# Questions and answers on a nanobody for a PD-(D/E)XK nuclease family protein

The target is a PD-(D/E)XK nuclease family protein from Cyanophyceae, possibly a single domain of it. The binder is a nanobody of 113 residues. No binding was ever measured: the structures and the effects of every mutation described here are computed by a prediction model. Residues are numbered sequentially along each chain as printed, not by an antibody scheme.

Target: MQHAKPYWDSIEPVLQDIHEVRLVEGSVFHYDLSYAGRVDCVASYKGIPCVCDWKTADKPKGSVERLRDSPLQLAAYMGAVNQFYQEYGIHLRHALLVVAVPEMPAEVFWFEPDNMMIYWQQWERRVGEFWQRRGTMTPSSI

Starting binder: QVQLQESGGGLVQPGGSLRLSCAASGTPLSSFTNGWYRQAPGKERELVASISSLGRTKYAESVEGRFTISRDNVKNTLYLQMNSLKPEDTAMYYCRDYFSGSWGQGTQVTVSS

A model of the two together, with the target as the first chain:
């Protein structure tokens, strides 16, 4: 906590490109797929509306592959925001992941609509498999 | 922008059949889970049927065996075949794309003699 300054210094320049903040640490729910979460931020990055997520790391990730499930998480958040806040005219297609790295500029991962579509398909599959085992546990095998 | 347009509703006698269509633009329906919902007067909107990106279907208990959801990927259109219709199926029917969260405008189905 007291050592947060190097992380703030890392991310601060990216924050200058973030505007039109619509949601901060907001609870969201996807009613159709029955999942919930708390999204860090919904705002515009360089004029484009997106979900934003912040992470810290001791060293740069270097590639999307090293983000593990973070892209799936971003897709989950984006889908939930789109469903939960649709009546407010929010329809996100992009996501931003910012990784604060001490004594370095933050790593910025920007996800285009095609990326988000692919990750959403993976997320839907994972959620569907989860609920198939639990929510549709009609116990034919029990 | 995502646009969903339902059609195919109407007045039908009990025991009859209807096929609802939902034409989509701005979203490839085959890439996402889509669903049909209905809302009867004075009731909450409820899921009728859904179809996943892999083609797996789910049905509300009240319609299982009578309704069939399907999707035409070439026409980018979602369908609901409704057979053996009952008066309690009377409702406004909507399609929804789960990724965008978008709804269509709805199409009225009325089952009465």
């Amino acid at each position: 906590m007291q050592h947060a300054k190097p992380y703030w210094d890392s991310i601060e320049p990216v924050l200058q490109d973030i505007h039109e903040v619509r949601l901060v640490e907001g609870s969201v729910f996807h009613y159709d797929l029955s999942y919930a979460g708390r999204v860090d931020c919904v705002a515009s990055y360089k004029g484009i509306p997106c979900v934003c997520d912040w992470k810290t790391a001791d060293k740069p990730k270097g590639s999307v592959e090293r983000l593990r499930d973070s892209p799936l998480q971003l897709a989950a958040y984006m889908g939930a925001v789109n469903q939960f806040y649709q009546e407010y005219g929010i329809h996100l297609r992009h996501a931003l992941l910012v990784v604060a790295v001490p004594e370095m500029p933050a790593e910025v991962f920007w996800f285009e609509p095609d990326n988000m579509m692919i990750y959403w398909q993976q997320w839907e599959r994972r959620v569907g498999e989860f609920w198939q085992r639990r929510g549709t546990m009609t116990p034919s095998s029990i | 922008q995502v646009q969903l347009q339902e059609s195919g509703g109407g007045l039908v006698q009990p025991g009859g059949s209807l096929r609802l269509s939902c034409a989509a633009s701005g979203t490839p329906l085959s890439s996402f889970t889509n669903g049909w919902y209905r809302q009867a007067p004075g009731k909450e909107r409820e899921l009728v049927a859904s179809i996943s990106s892999l083609g797996r279907t789910k049905y509300a208990e009240s319609v299982e065996g009578r309704f069939t959801i399907s999707r035409d990927n070439v026409k980018n259109t979602l369908y609901l075949q409704m057979n053996s219709l009952k008066p309690e199926d009377t409702a406004m029917y909507y399609c929804r794309d789960y990724f965008s969260g978008s709804w269509g405008q709805g199409t009225q189905v009325t089952v009465s003699s």

The site on the target combines two helical stretches with a nearby strand and loops. Target M78, M116, M117 and W120 form a greasy patch. Around it lie polar and charged residues: D32, Q83 and Q86 on one side, Q121, E124 and R125 on the other.

In the starting model, CDR1 of the binder lies along the helix carrying M117, W120, Q121 and E124. F32 packs on M117 and W120, and T33 hydrogen-bonds to E124. L54 in CDR2 packs on R125. In CDR3, F99 reaches the greasy patch, R96 pairs with D32, and Y98 sits against H30, D32 and L33. This design is the first baseline, and each step is compared with the baseline of its moment.

## 1. S53K + Y98K + S102N

Problem: Can the binder take a lysine in CDR2 (S53K) and a lysine and an asparagine in CDR3 (Y98K and S102N)?

Solution: No, the triple mutant ranks far worse and the baseline stays. Y98 had packed on target H30, D32 and L33, with a backbone hydrogen bond to H30, while S53 and S102 made only light contact. The model no longer finds a reliable placement for the variant. Losing the aromatic ring of Y98 may contribute, but the three mutations cannot be separated.

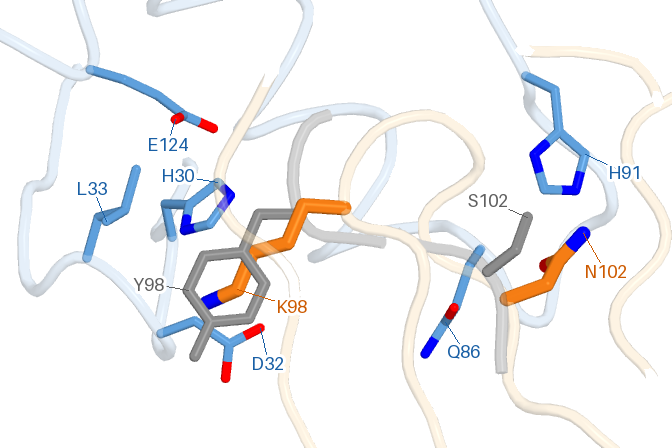
Y98K and S102N laid onto the earlier design's pose, with the old side chains gray, the new ones orange and target residues including H30, D32, L33 and Q86 blue. Only one of the repeated predictions is pictured each time, with dashes for its possible hydrogen bonds; some don't hold up in repeat predictions, and the text doesn't count them.

## 2. F32Y

Problem: What does one added hydroxyl do to the CDR1 phenylalanine at position 32?

Solution: F32Y ranks worse, so F32 is kept. The phenylalanine packs on target M117 and W120, and with tyrosine the predicted complex loses its dependable pose. A likely reason is that the hydroxyl brings polarity to a largely greasy contact.

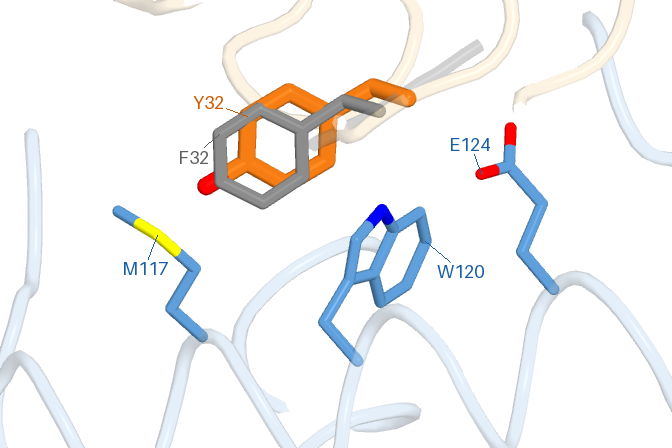
F32Y in CDR1, shown with target M117, W120 and E124.

## 3. F32L + T33N + G101T

Problem: How does the baseline respond to two neighboring CDR1 mutations, F32L and T33N, joined by G101T in CDR3?

Solution: It ranks worse with them, and none is carried forward. Before the change, F32 packed on target M117 and W120, T33 hydrogen-bonded to E124 through both backbone and side chain, and G101 lightly touched N82, Q83 and Q86. The variant gives no trustworthy arrangement to compare. Disturbing the polar link to E124 could matter, though the blame cannot be assigned among the three.

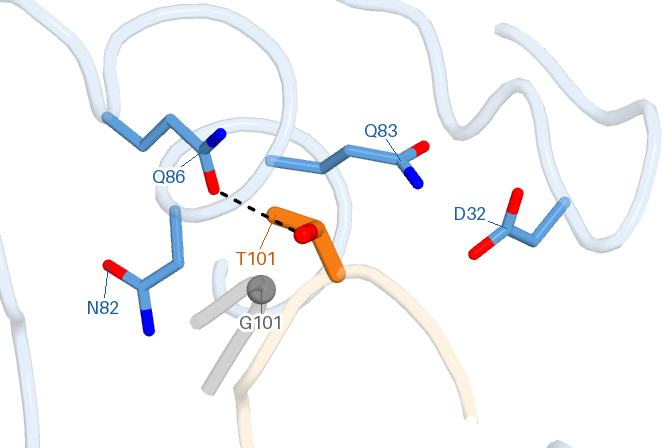
G101T in CDR3, shown with target D32, N82, Q83 and Q86.

## 4. F32W

Problem: Would a larger aromatic side chain suit position 32 in CDR1?

Solution: The prediction says not: F32W ranks worse, and the baseline is unchanged. F32 already packs on target M117 and W120, and the tryptophan version does not settle into a convincing pose. Its extra bulk may be hard to fit there.

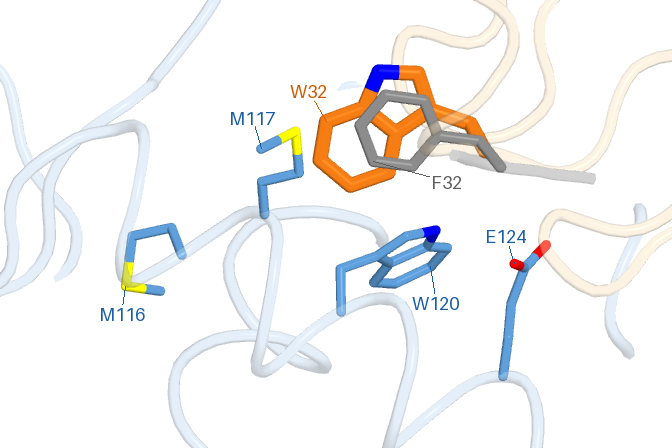
F32W in CDR1, shown with target M116, M117, W120 and E124.

## 5. S53N + R96N + G101T

Problem: What follows from placing asparagine at S53 in CDR2 and at R96 in CDR3, together with threonine at G101?

Solution: This combination ranks far worse and is dropped. R96 had formed a salt bridge with target D32, packed on Q83 and hydrogen-bonded to Q86, whereas S53 and G101 made only slight contacts. The model loses confidence in the whole placement. Asparagine has no charge with which to pair with D32, a plausible part of the damage, but the other two mutations may share in it.

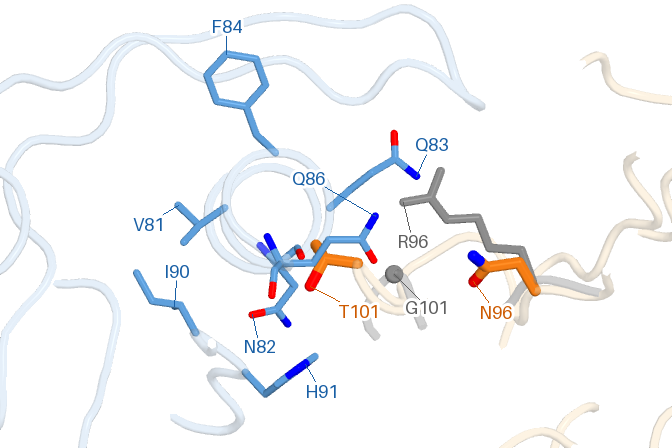
R96N and G101T laid onto the earlier design's pose, near target N82, Q83, Q86 and H91.

## 6. S31Y + F32I + L54E

Problem: Can CDR1 be reshaped by S31Y and F32I while CDR2 gains an acid through L54E?

Solution: Yes, the triple mutant ranks far better and becomes the new baseline, so all three mutations are carried forward. Y31 now packs on target M117 and Q121, where S31 had offered a backbone hydrogen bond to Q121. I32 keeps the packing on W120 but not on M117. E54 still packs on R125 and adds a salt bridge to it, while the unchanged F99 gains contacts with G79 and M117. Opposite charges at E54 and R125 fit the gain, yet the step does not show which mutation matters most.

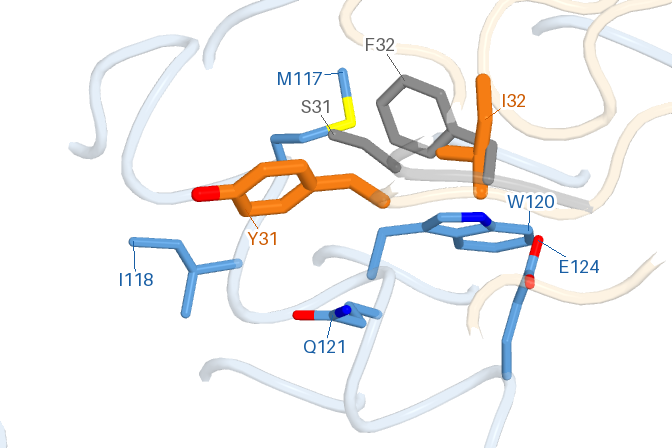
S31Y and F32I in CDR1, shown with target M117, I118, W120, Q121 and E124.

## 7. Y31H + T33V + S100L

Problem: Does the new baseline tolerate Y31H and T33V in CDR1 with S100L in CDR3?

Solution: It does not; the variant ranks far worse and the baseline holds. Y31 had packed on target M117 and Q121, T33 had hydrogen-bonded to E124, and S100 had grazed N82 and H91. No pose emerges that can be relied on. Valine cannot supply the side-chain hydrogen bonding of threonine, which may hurt beside E124, but the step does not isolate it.

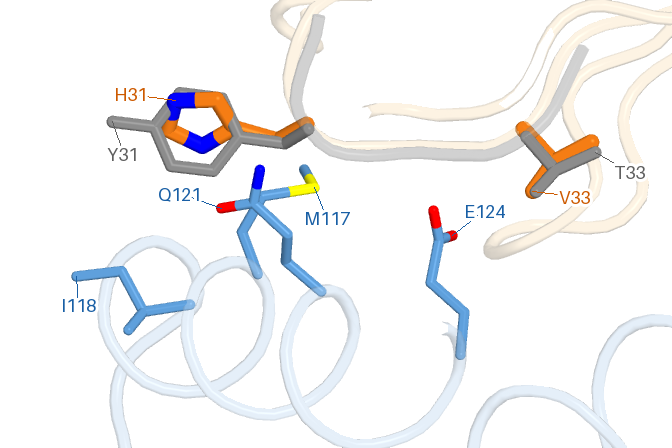
Y31H and T33V in CDR1, shown with target M117, I118, Q121 and E124.

## 8. R56H + Y98N + S100Y

Problem: Can a new CDR3 tyrosine, S100Y, work alongside Y98N and the CDR2 mutation R56H?

Solution: Taken together they rank far worse, and the baseline stays. Here the new contacts are visible. Y100 packs on target R93 and M117, but N98 keeps only the backbone hydrogen bond to H30 and the packing on D32, losing its packing on H30 and L33. H56 gives up a light touch on Q132. The smaller, non-aromatic asparagine probably covers less of the target, though the result belongs to the trio.

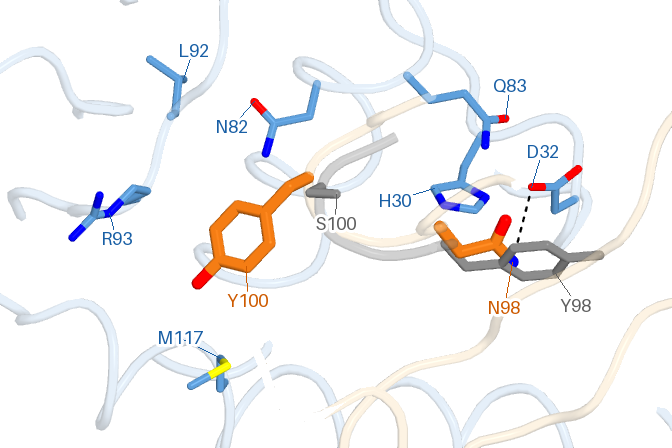
Y98N and S100Y in CDR3, shown with target residues including H30, D32, R93 and M117.

## 9. N34V

Problem: What happens when N34, a CDR1 residue, becomes a valine?

Solution: N34V ranks better and joins the baseline. Neither the asparagine nor the valine makes a steady contact with the target, so the contacts do not explain the gain.

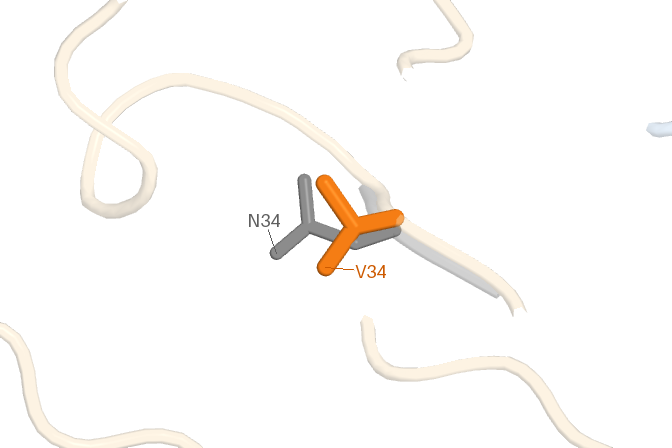
N34V in CDR1, with no target residue close enough to be drawn.

## 10. S53R

Problem: Is there a use for a long, positively charged side chain at CDR2 position 53?

Solution: S53R ranks far worse, so the serine remains. S53 only brushes target Q121 and E124, and the arginine variant yields no pose worth trusting. Attraction to the acidic E124 might have been expected, but the size of arginine may outweigh it in this spot.

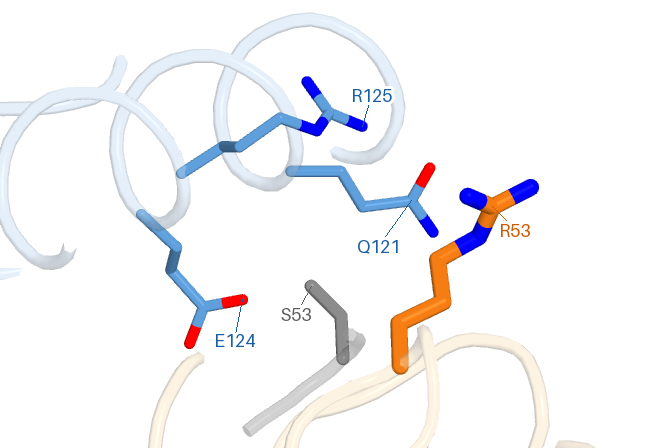
S53R in CDR2, shown with target Q121, E124 and R125.

## 11. S30D

Problem: Does an acidic side chain at CDR1 position 30 change anything?

Solution: Hardly; S30D ranks about the same, and the baseline keeps its serine. The backbone of residue 30 hydrogen-bonds to target Q121 before and after. Since that contact does not come from the side chain, a small effect is reasonable.

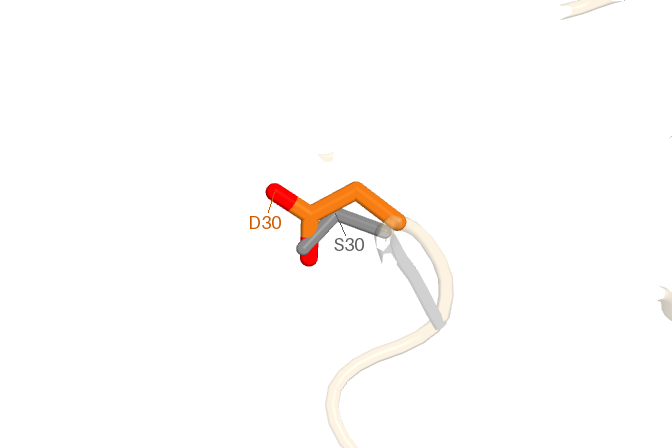
S30D in CDR1, with no target residue close enough to be drawn.

## 12. R56Y

Problem: Can tyrosine stand in for R56 in CDR2?

Solution: R56Y ranks level with the baseline, which is left as it was. R56 hydrogen-bonds to target Q132, and Y56 makes no steady contact. That hydrogen bond therefore seems to contribute little to the prediction.

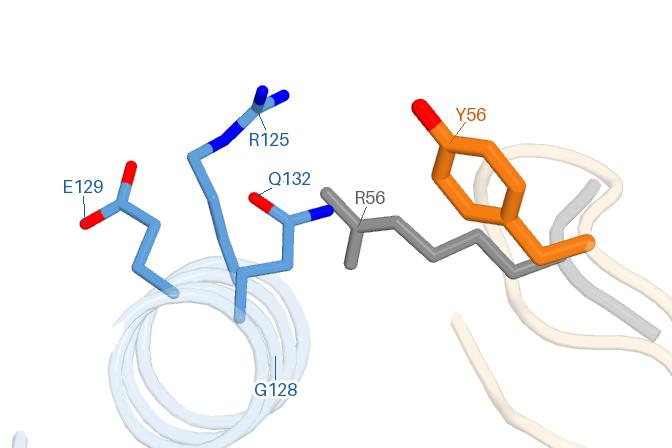
R56Y in CDR2, shown with target R125, G128, E129 and Q132.

## 13. Y31T + T33R + S53G

Problem: How do Y31T and T33R in CDR1 fare when combined with S53G in CDR2?

Solution: They rank far worse, and nothing is carried forward. The baseline has Y31 packed on target M117 and Q121, T33 hydrogen-bonded to E124, and S53 lightly touching Q121 and E124. The variant's placement is too uncertain to read. Threonine lacks the broad aromatic face of tyrosine, one possible loss among three simultaneous mutations.

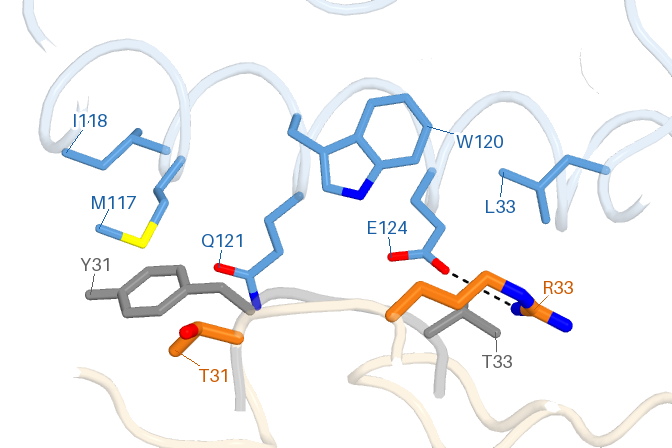
Y31T and T33R in CDR1, shown with target residues including M117, W120, Q121 and E124.

## 14. P28D

Problem: What if P28, at the start of CDR1, is exchanged for aspartate?

Solution: P28D ranks better and becomes part of the baseline. P28 had packed on target M117, while D28 scarcely reaches it. The contacts therefore do not account for the improvement; they suggest only that the proline's packing was dispensable.

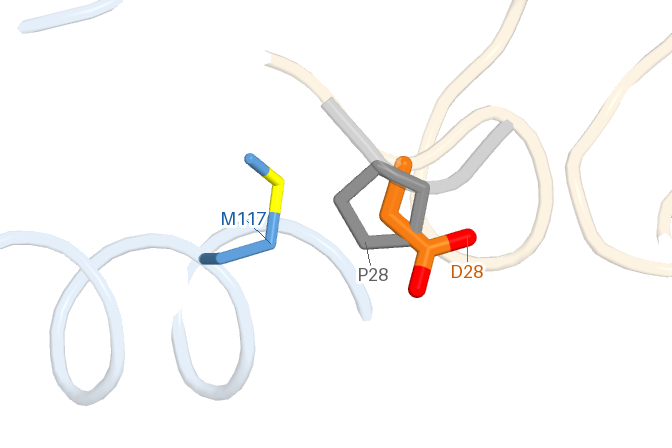
P28D in CDR1, shown with target M117.

## 15. I32V + R56K + F99D

Problem: Can the baseline absorb I32V in CDR1, R56K in CDR2 and F99D in CDR3 at once?

Solution: No, it ranks far worse with them and stays unchanged. F99 had packed on target M78, G79, M116, M117 and W120, with a backbone hydrogen bond to N82. I32 had packed on W120, and R56 had lightly touched G128 and Q132. The model cannot place the variant with confidence. A negative charge in the greasy patch is a likely problem, although F99D was not tried alone.

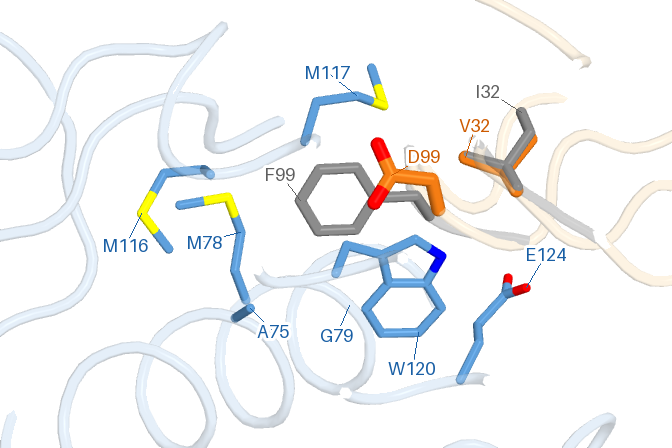
I32V and F99D laid onto the earlier design's pose, near target residues including M78, M116, M117 and W120.

## 16. Y31H

Problem: With no other change, can histidine replace the CDR1 tyrosine at position 31?

Solution: Y31H ranks worse, and Y31 is retained. Histidine keeps the packing on target M117, I118 and Q121 and even adds a hydrogen bond to Q121, but the backbone hydrogen bond from S30 to Q121 disappears. Histidine is smaller and more polar than tyrosine, which may suit the greasy part of this surface less well.

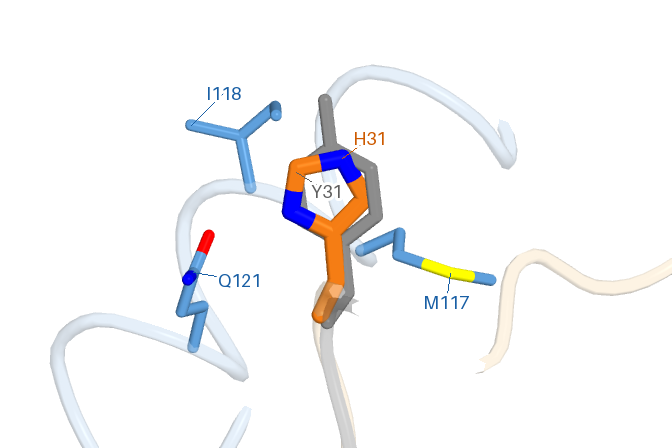
Y31H in CDR1, shown with target M117, I118 and Q121.

## What this target wants from a binder

The best design overall is the baseline reached at step 14. It carries P28D, S31Y, F32I, N34V and L54E, and is predicted to rank far better than the start.

Final binder: QVQLQESGGGLVQPGGSLRLSCAASGTDLSYITVGWYRQAPGKERELVASISSEGRTKYAESVEGRFTISRDNVKNTLYLQMNSLKPEDTAMYYCRDYFSGSWGQGTQVTVSS

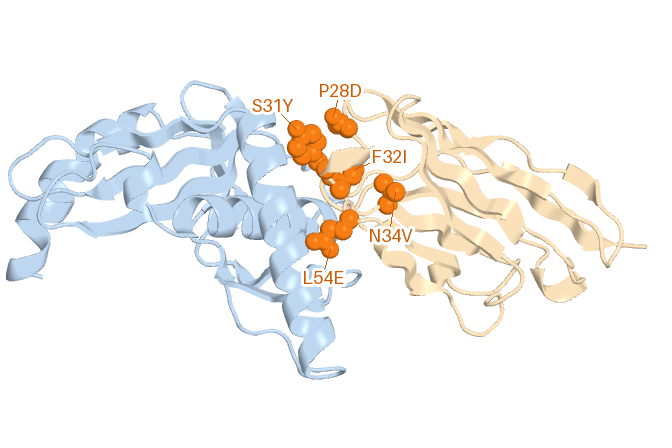
The whole final complex, with the target pale blue, the binder pale orange and the side chains that differ from the start shown as orange spheres.

The predictions favor an aromatic side chain at position 31, lying over target M117, I118 and Q121. Tyrosine arrived in a successful group, and histidine alone ranks worse. At position 32, beside W120, isoleucine belongs to the best design. Tyrosine and tryptophan each rank worse when replacing the original phenylalanine; leucine and valine failed only in company, so they remain unsettled.

An acid at position 54 suits target R125, with the caution that L54E was never tested alone. In CDR3, the model favors keeping R96 to pair with D32, Y98 to cover H30, D32 and L33, and F99 to fill the patch around M78, M116, M117 and W120. T33 is worth keeping for its hydrogen bonds to E124. Every mutation at these four positions came in a group that ranks worse or far worse, so support for each is suggestive.

At position 53, the predictions favor staying small and avoiding arginine; lysine, asparagine and glycine also fared badly, but only in combinations. Positions 30 and 56 look more forgiving, since S30D and R56Y change little. Finally, N34V and P28D show that a predicted gain need not come with a new contact.